# Side-chain choices in a nanobody against a NusB/RsmB/TIM44 domain-containing protein

The target is a NusB/RsmB/TIM44 domain-containing protein from Mycoplasmatota, or possibly one domain of it. The site is mostly helical and mixes hydrophobic, polar and charged residues.

Target: MKTRTQSRIEVINVIYQHELLERSLNIEQIFENHPELDQYQIQLLQKIANNYQFLKSTLIKLFNTNWQWERVSPLVRAILINAAAEMFSIQPKIVINEAVNITKLFLGNDKDEPNSKAAKLYKFVNAILENYYKLLVKLEVDAIKMDQTENEEIHK

Starting nanobody: QVQLVESGGALVQPGGSLRLSCAASGFNLSVYRMSWYRQAPGKEREWVAAISMIFSITSYEDSVKGRFTISRDDARNTVYLQMNSLKPEDTAVYYCARSAGFLSFTPDYWGQGTQVTVSS

Computed backbone of the complex, before any changes:
Amino acid sequence: MKTRTQSRIEVINVIYQHELLERSLNIEQIFENHPELDQYQIQLLQKIANNYQFLKSTLIKLFNTNWQWERVSPLVRAILINAAAEMFSIQPKIVINEAVNITKLFLGNDKDEPNSKAAKLYKFVNAILENYYKLLVKLEVDAIKMDQTENEEIHK
Amino acid sequence: QVQLVESGGALVQPGGSLRLSCAASGFNLSVYRMSWYRQAPGKEREWVAAISMIFSITSYEDSVKGRFTISRDDARNTVYLQMNSLKPEDTAVYYCARSAGFLSFTPDYWGQGTQVTVSS
């Protein structure tokens, strides 16, 4: 029986394969090639595939000039993409904590060496996802303002 | 004037299926997180499922995963809950709820509820 972390890692691995090979997520091929995935994991991957350009472009806007998407590890890209999608259905603190923990698990946890390559990666993941959440909050505020304006005009 | 109107509740046999509807007015579904809750007699209201409207990302309480499916129809401004493999413990009044935005987990508006009864 899968834990939530194991389920998340399996989804990240599928995304990673497609980032590494520079291929779009194709849900029919994923369904055929990954019989171990449950219904939740397939639905999440379908939503990621359908919204990939939004997820990617939003994350890229948060990179400073020292980071380029193409130079970021395909695994780190997959972790970021999965987390960005999950924030619409799971509390951001849980999503960010899990993404950082998964980064440490696969790319090193080096708390005692703050300038290590491993420390830079999980700190980067944390910073990008925190800023992504702040951006989502701004988008929410703007969308609510637009909706309120439209409904006021309709009811005049 | 935000309004949520649920329908589709009925008496069904164990193993049966129902589809609940929540017709929304006074707001655009795409701006807000929409949820289904249920309340069994003598119990507190509990969360069942939610849908993020920007990406239609769905989430479910563990006890209903694989049996229930939340969805939406933007043209009808309506949210649905497809309930399959119903069990007696699914018996409850089901409520549609709107949160304060697509990131909020706290409902600010509720429907009147629709009764679902699963019994032989």

All structures and outcomes here are computed predictions, untested by experiment. Numbering runs sequentially along each chain, without an antibody scheme. Each candidate is made from the incumbent, the best design so far.

## 1. F55W and F102H

What happens when two binder phenylalanines, in CDR2 and CDR3, become tryptophan and histidine?

Result: The candidate is predicted to bind worse and is dropped. Binder Phe55 lies against target Asn51, Phe54 and Phe88, while binder Phe102 meets target Phe88, Leu139 and Glu140. The candidate cannot be placed reliably, and neither change can be blamed alone.

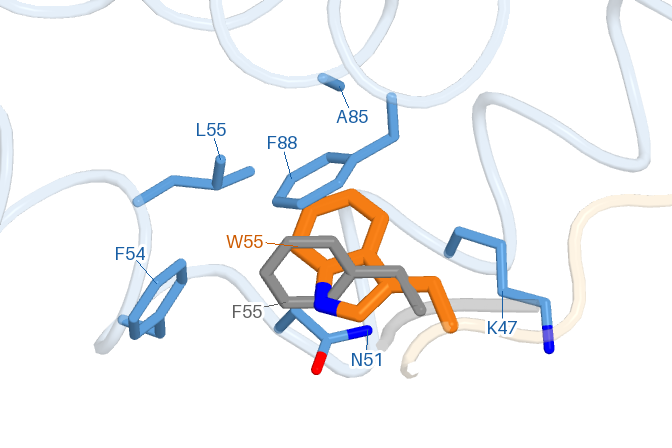
F55W, with the old side chain gray, the new one orange, and target residues including Asn51, Phe54 and Phe88 blue. Dashes in these pictures mark polar contacts in a single prediction; only those that persist from model to model count as bonds in the text.

## 2. V31F

How does phenylalanine compare with valine in CDR1?

Result: The change is predicted to be damaging, so valine stays. Binder Val31 sits against Ala143, Ile144 and Asp147 on a target helix. A ring may be too bulky there, though its placement is uncertain.

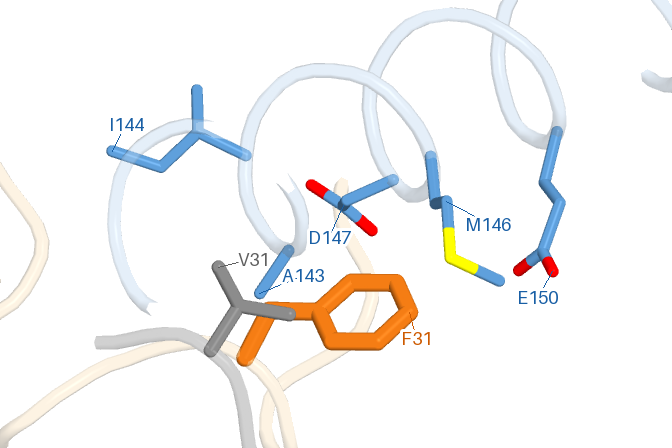
V31F laid onto the incumbent's pose, near target Ala143, Ile144 and Asp147.

## 3. F27W and L103N

What follows from a larger CDR1 ring and an amide in CDR3?

Result: Predicted binding is worse, and the incumbent stands. Binder Phe27 only grazes target Asp147 and Asn151, whereas binder Leu103 rests on target Leu136, Val137 and Glu140. Asparagine plausibly suits that largely hydrophobic patch less well, but the changes are not separated and no dependable pose emerges.

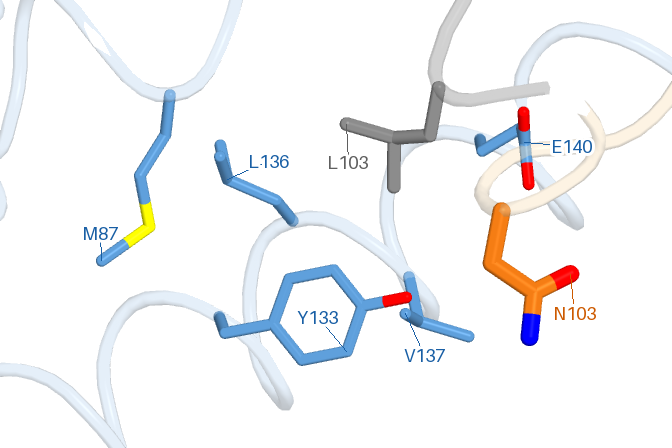
L103N laid onto the incumbent's pose, near target Leu136, Val137 and Glu140.

## 4. F55L and F105S

What if leucine and serine replace two of the binder's interface rings?

Result: The pair is predicted to be damaging and is discarded. It removes one ring from beside target Phe54 and Phe88, and another from target Ser89, Ile90 and Gln91. Smaller side chains probably bury less surface, although the new contacts are unresolved.

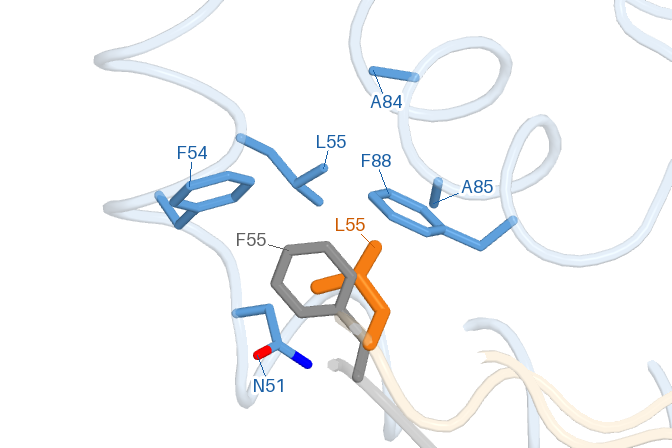
F55L laid onto the incumbent's pose, near target Asn51, Phe54 and Phe88.

## 5. S56K and F105S

How does the same serine fare alongside a CDR2 lysine?

Result: This candidate is predicted to bind worse and is not kept. Its position on the target is uncertain. Binder Ser56 brushes target Lys47, so a lysine could meet repulsion, but losing binder Phe105 could equally be responsible.

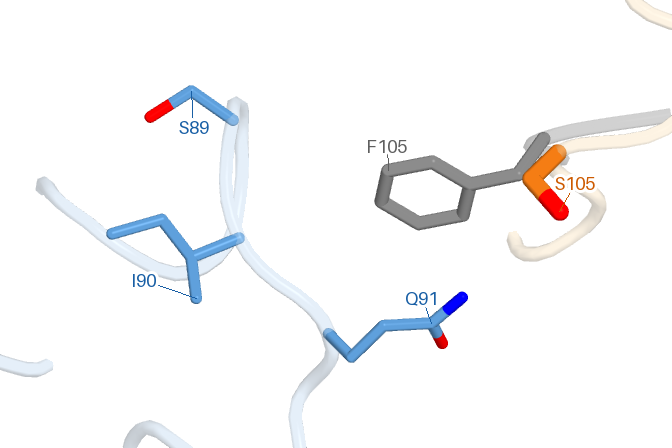
F105S laid onto the incumbent's pose, near target Ser89, Ile90 and Gln91.

## 6. S52T

What does one added methyl group do in CDR2?

Result: It is predicted to be damaging, and the starting design remains the incumbent. Binder Ser52 contacts target Phe88. With no trustworthy pose for the threonine variant, the contacts do not explain the loss.

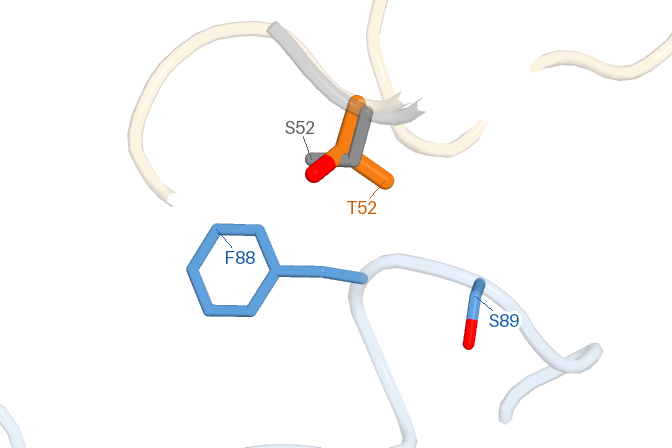
S52T beside target Phe88 and Ser89.

## 7. N28R

What is the effect of a positive charge in CDR1?

Result: The change is predicted to be advantageous and is carried forward. Binder Arg28 keeps asparagine's backbone hydrogen bond to target Asp147 and adds salt bridges to target Asp147 and Glu150. Its long, cationic side chain appears to complement this acidic helix face. Elsewhere, binder Thr58 gains a hydrogen bond to target Gln43.

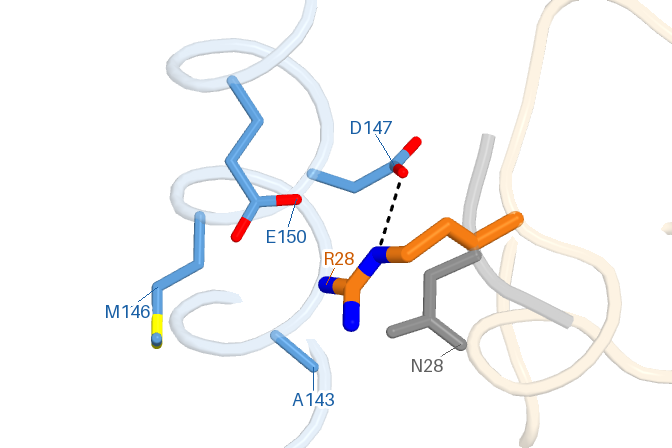
N28R beside target Asp147 and Glu150.

## 8. R28N and S59T

What if asparagine returns while a CDR2 serine becomes threonine?

Result: The pair is predicted to be tolerated, with little difference, so the incumbent stays. The salt bridges disappear, while binder residue 59 goes from skimming target Ser89 to resting against target Tyr40. This and other added contacts may offset the lost charge pairing.

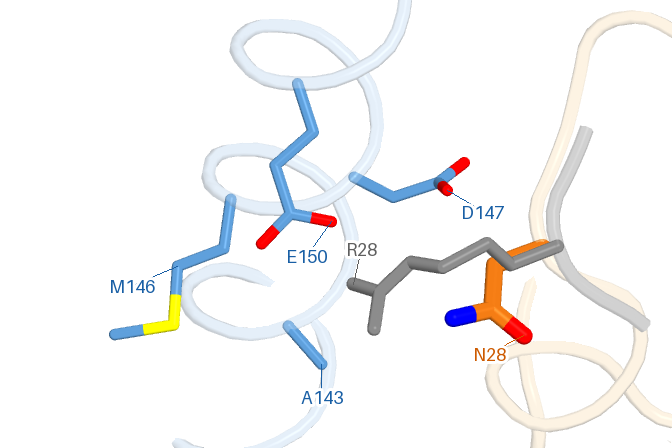
R28N beside target Asp147 and Glu150.

## 9. F55S

How does a small polar residue fare at binder position 55?

Result: Worse binding is predicted, and phenylalanine stays. In the incumbent, its ring touches target Asn51, Phe54, Leu55 and Phe88. The variant has no reliable placement, but this single change suggests that the patch favors a substantial hydrophobic side chain.

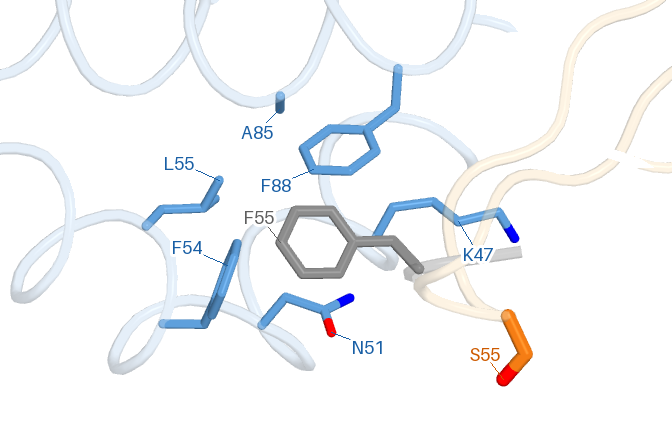
F55S among target Asn51, Phe54, Leu55 and Phe88.

## 10. F102L and F105G

What happens when the CDR3 phenylalanines become leucine and glycine?

Result: The candidate is predicted to bind far worse and is dropped. One ring covered target Phe88, Leu139 and Glu140, the other target Ser89 through Gln91. Lost packing and a floppier loop are both plausible causes, but the pose is unresolved and neither change is isolated.

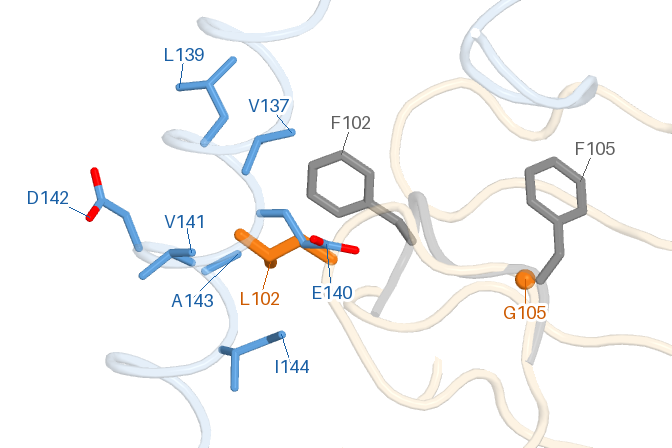
F102L and F105G laid onto the incumbent's pose, with target Leu139, Glu140 and Ala143.

## 11. S52V and M53G

How do neighboring valine and glycine affect CDR2?

Result: Together they are predicted to be advantageous, giving a new incumbent. Binder Val52 contacts target Phe88 as serine did, and binder residue 53 has no consistent target contact before or after. Binder Leu103 gains target Tyr133, while binder Ile57 and Thr58 lose contacts. These shifts do not clearly explain the gain; glycine may let the loop settle differently.

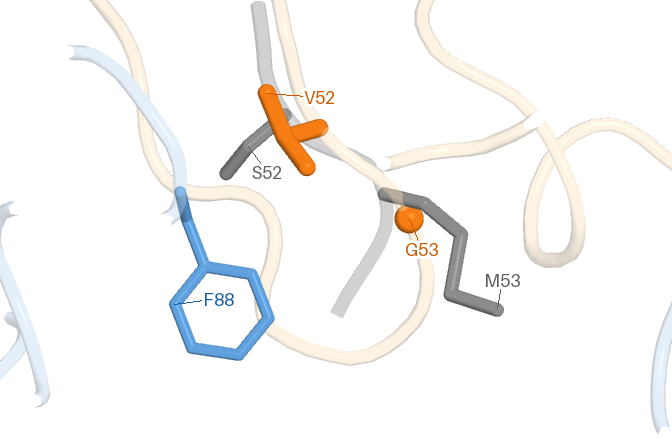
S52V and M53G with target Phe88.

## 12. S56G

What does another CDR2 glycine do?

Result: It is predicted to be tolerated, leaving the incumbent in place. Binder residue 56 hydrogen-bonds to target Lys47 through its backbone in both designs, which may be why the side chain matters little.

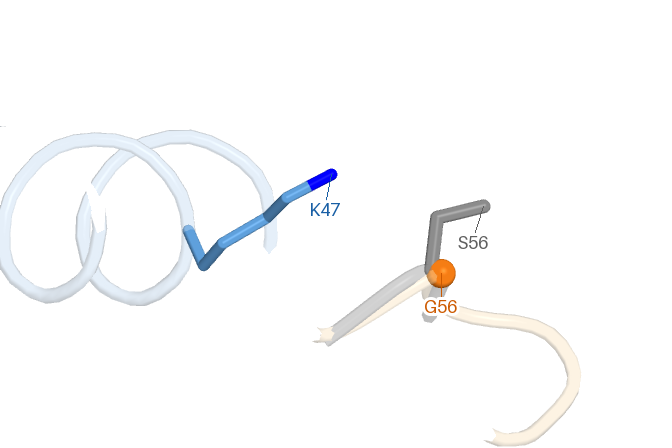
S56G beside target Lys47.

## 13. V31E and F102I

What follows from glutamate in CDR1 and isoleucine in CDR3?

Result: The pair is predicted to be severely damaging and is discarded. Binder Val31 touches target Asp147, so glutamate could bring like charges together. Isoleucine also removes a ring from beside target Phe88. Either could matter, and the new arrangement is uncertain.

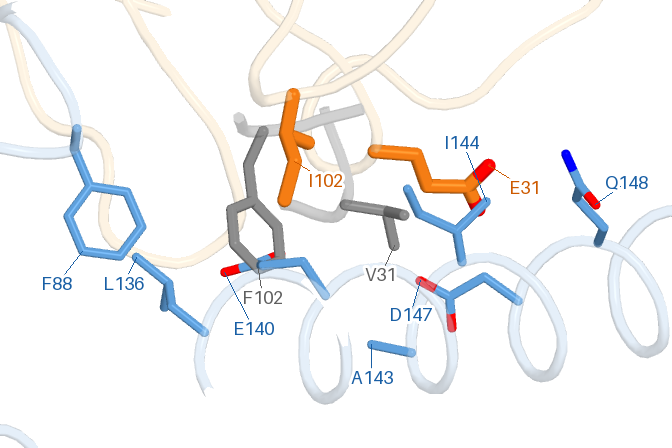
V31E and F102I with target Phe88, Glu140, Ile144 and Asp147.

## 14. F55W

How does tryptophan at binder position 55 fare as the only change?

Result: The candidate is predicted to bind better and becomes the incumbent. Binder Trp55 retains target Asn51, Phe54 and Phe88, adds Leu55 and Ala85, and makes a backbone hydrogen bond to target Lys47. The larger ring seems to fill the patch more fully. This casts suspicion on F102H in candidate 1, although the surrounding sequence also differs.

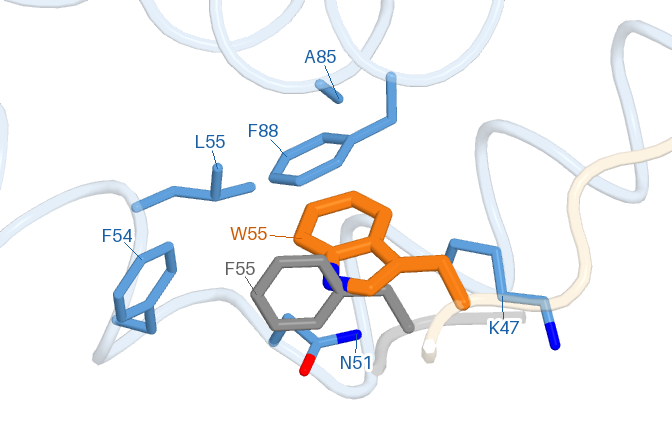
F55W among target Lys47, Leu55, Ala85 and Phe88.

## 15. W55N and F102K

What if an amide and a positive charge replace these binder aromatics?

Result: Predicted binding is far worse, and neither change is kept. Both rings lie against target Phe88 and its hydrophobic neighbors, where polar groups would probably be costly to bury. The candidate cannot be positioned with confidence.

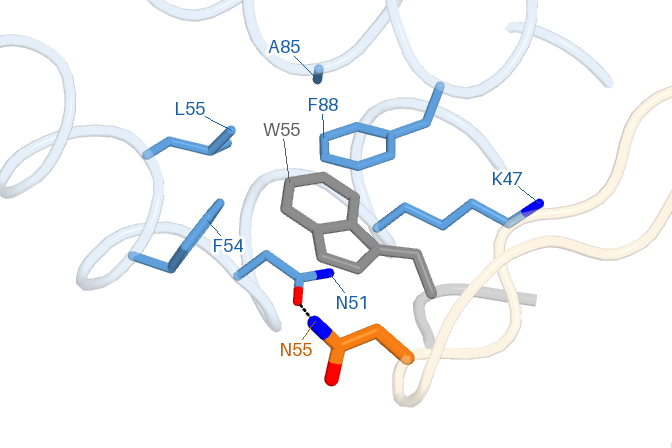
W55N among target Phe54, Leu55, Ala85 and Phe88.

## 16. R33S and W55I

How do serine in CDR1 and isoleucine in CDR2 compare with the incumbent?

Result: They are predicted to be damaging and are set aside. Binder Ile55 touches target Asn51, Phe54 and Phe88 but misses Leu55 and Ala85, and its backbone hydrogen bond moves from target Lys47 to Asn51. Binder residue 33 loses its glancing contact with target Phe88 and Ser89. Isoleucine's shorter reach is a plausible cause, though not an isolated one.

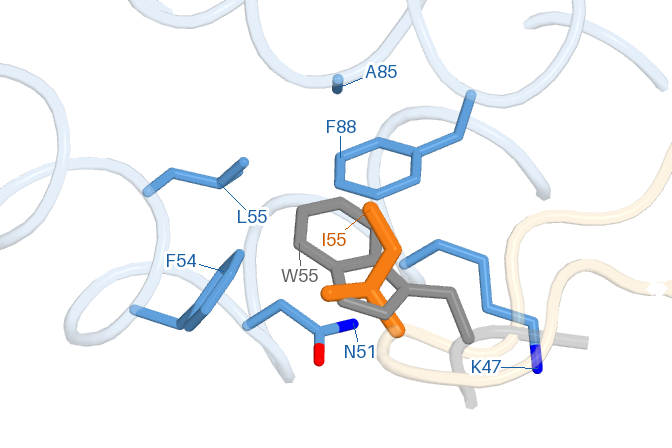
W55I among target Asn51, Phe54, Leu55 and Phe88.

## 17. V52S and S56G

What happens when serine returns to binder position 52, with glycine at 56?

Result: Better binding is predicted, and both changes are kept. Binder residue 52 shifts from target Phe88 to Ser89. Binder Ile57 gains target Tyr40 and Leu44, and binder Tyr32 gains target Ile144, while binder Val31 and Trp55 lose target Asp147 and Phe54 respectively. S56G alone was neutral earlier, so the gain may reflect the serine or a joint adjustment of the loop.

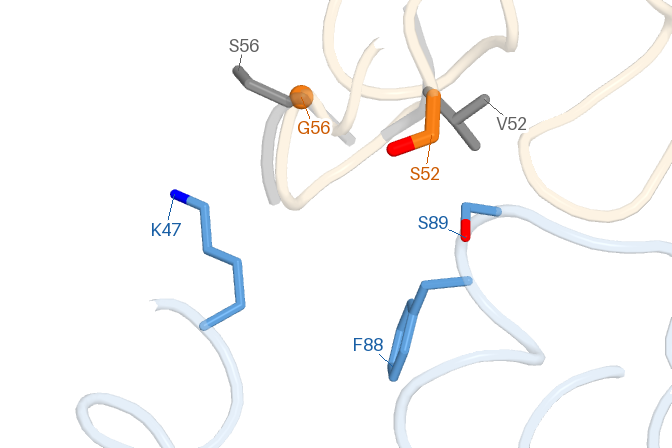
V52S and S56G with target Lys47, Phe88 and Ser89.

## What the predictions favor

Candidate 17 is the best overall and is predicted to bind far better than the start, with a confidently modelled interface. It carries N28R, M53G, F55W and S56G.

Final nanobody: QVQLVESGGALVQPGGSLRLSCAASGFRLSVYRMSWYRQAPGKEREWVAAISGIWGITSYEDSVKGRFTISRDDARNTVYLQMNSLKPEDTAVYYCARSAGFLSFTPDYWGQGTQVTVSS

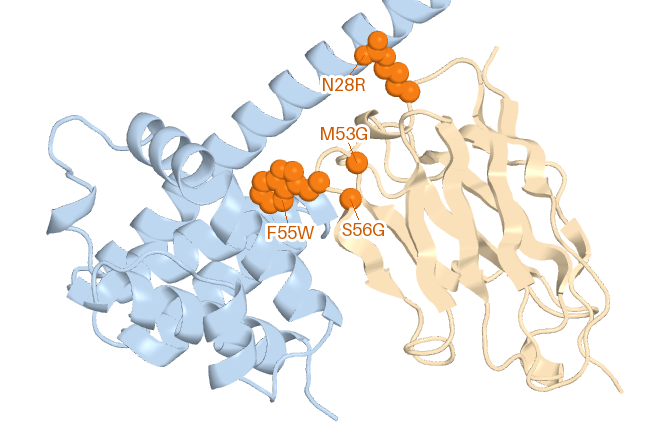
The final complex, with the target pale blue, the binder pale orange and side chains that differ from the start as orange spheres.

The predictions favor large hydrophobic side chains around target Phe88: tryptophan at binder position 55 and phenylalanine at 102. Binder Phe105 covers target Ser89 through Gln91, and binder Leu103 covers target Leu136 and Val137, while the backbones of binder residues 102 and 103 hydrogen-bond to target Glu140. The case for these CDR3 side chains rests on contacts and paired changes.

Along the target's acidic helix, the favored binder residues are Arg28, pairing with target Glu150, a compact Val31, and Tyr32, hydrogen-bonding to target Asp147. In CDR2, the best combination has small residues at 52, 53 and 56, with binder Ile57 and Thr58 engaging the target helix from Tyr40 to Lys47.

The predictions argue against smaller or polar replacements for the interface aromatics and against bulk at binder position 31. More tentatively, they disfavor a polar residue at binder position 103 and like charges beside target Asp147 or Lys47.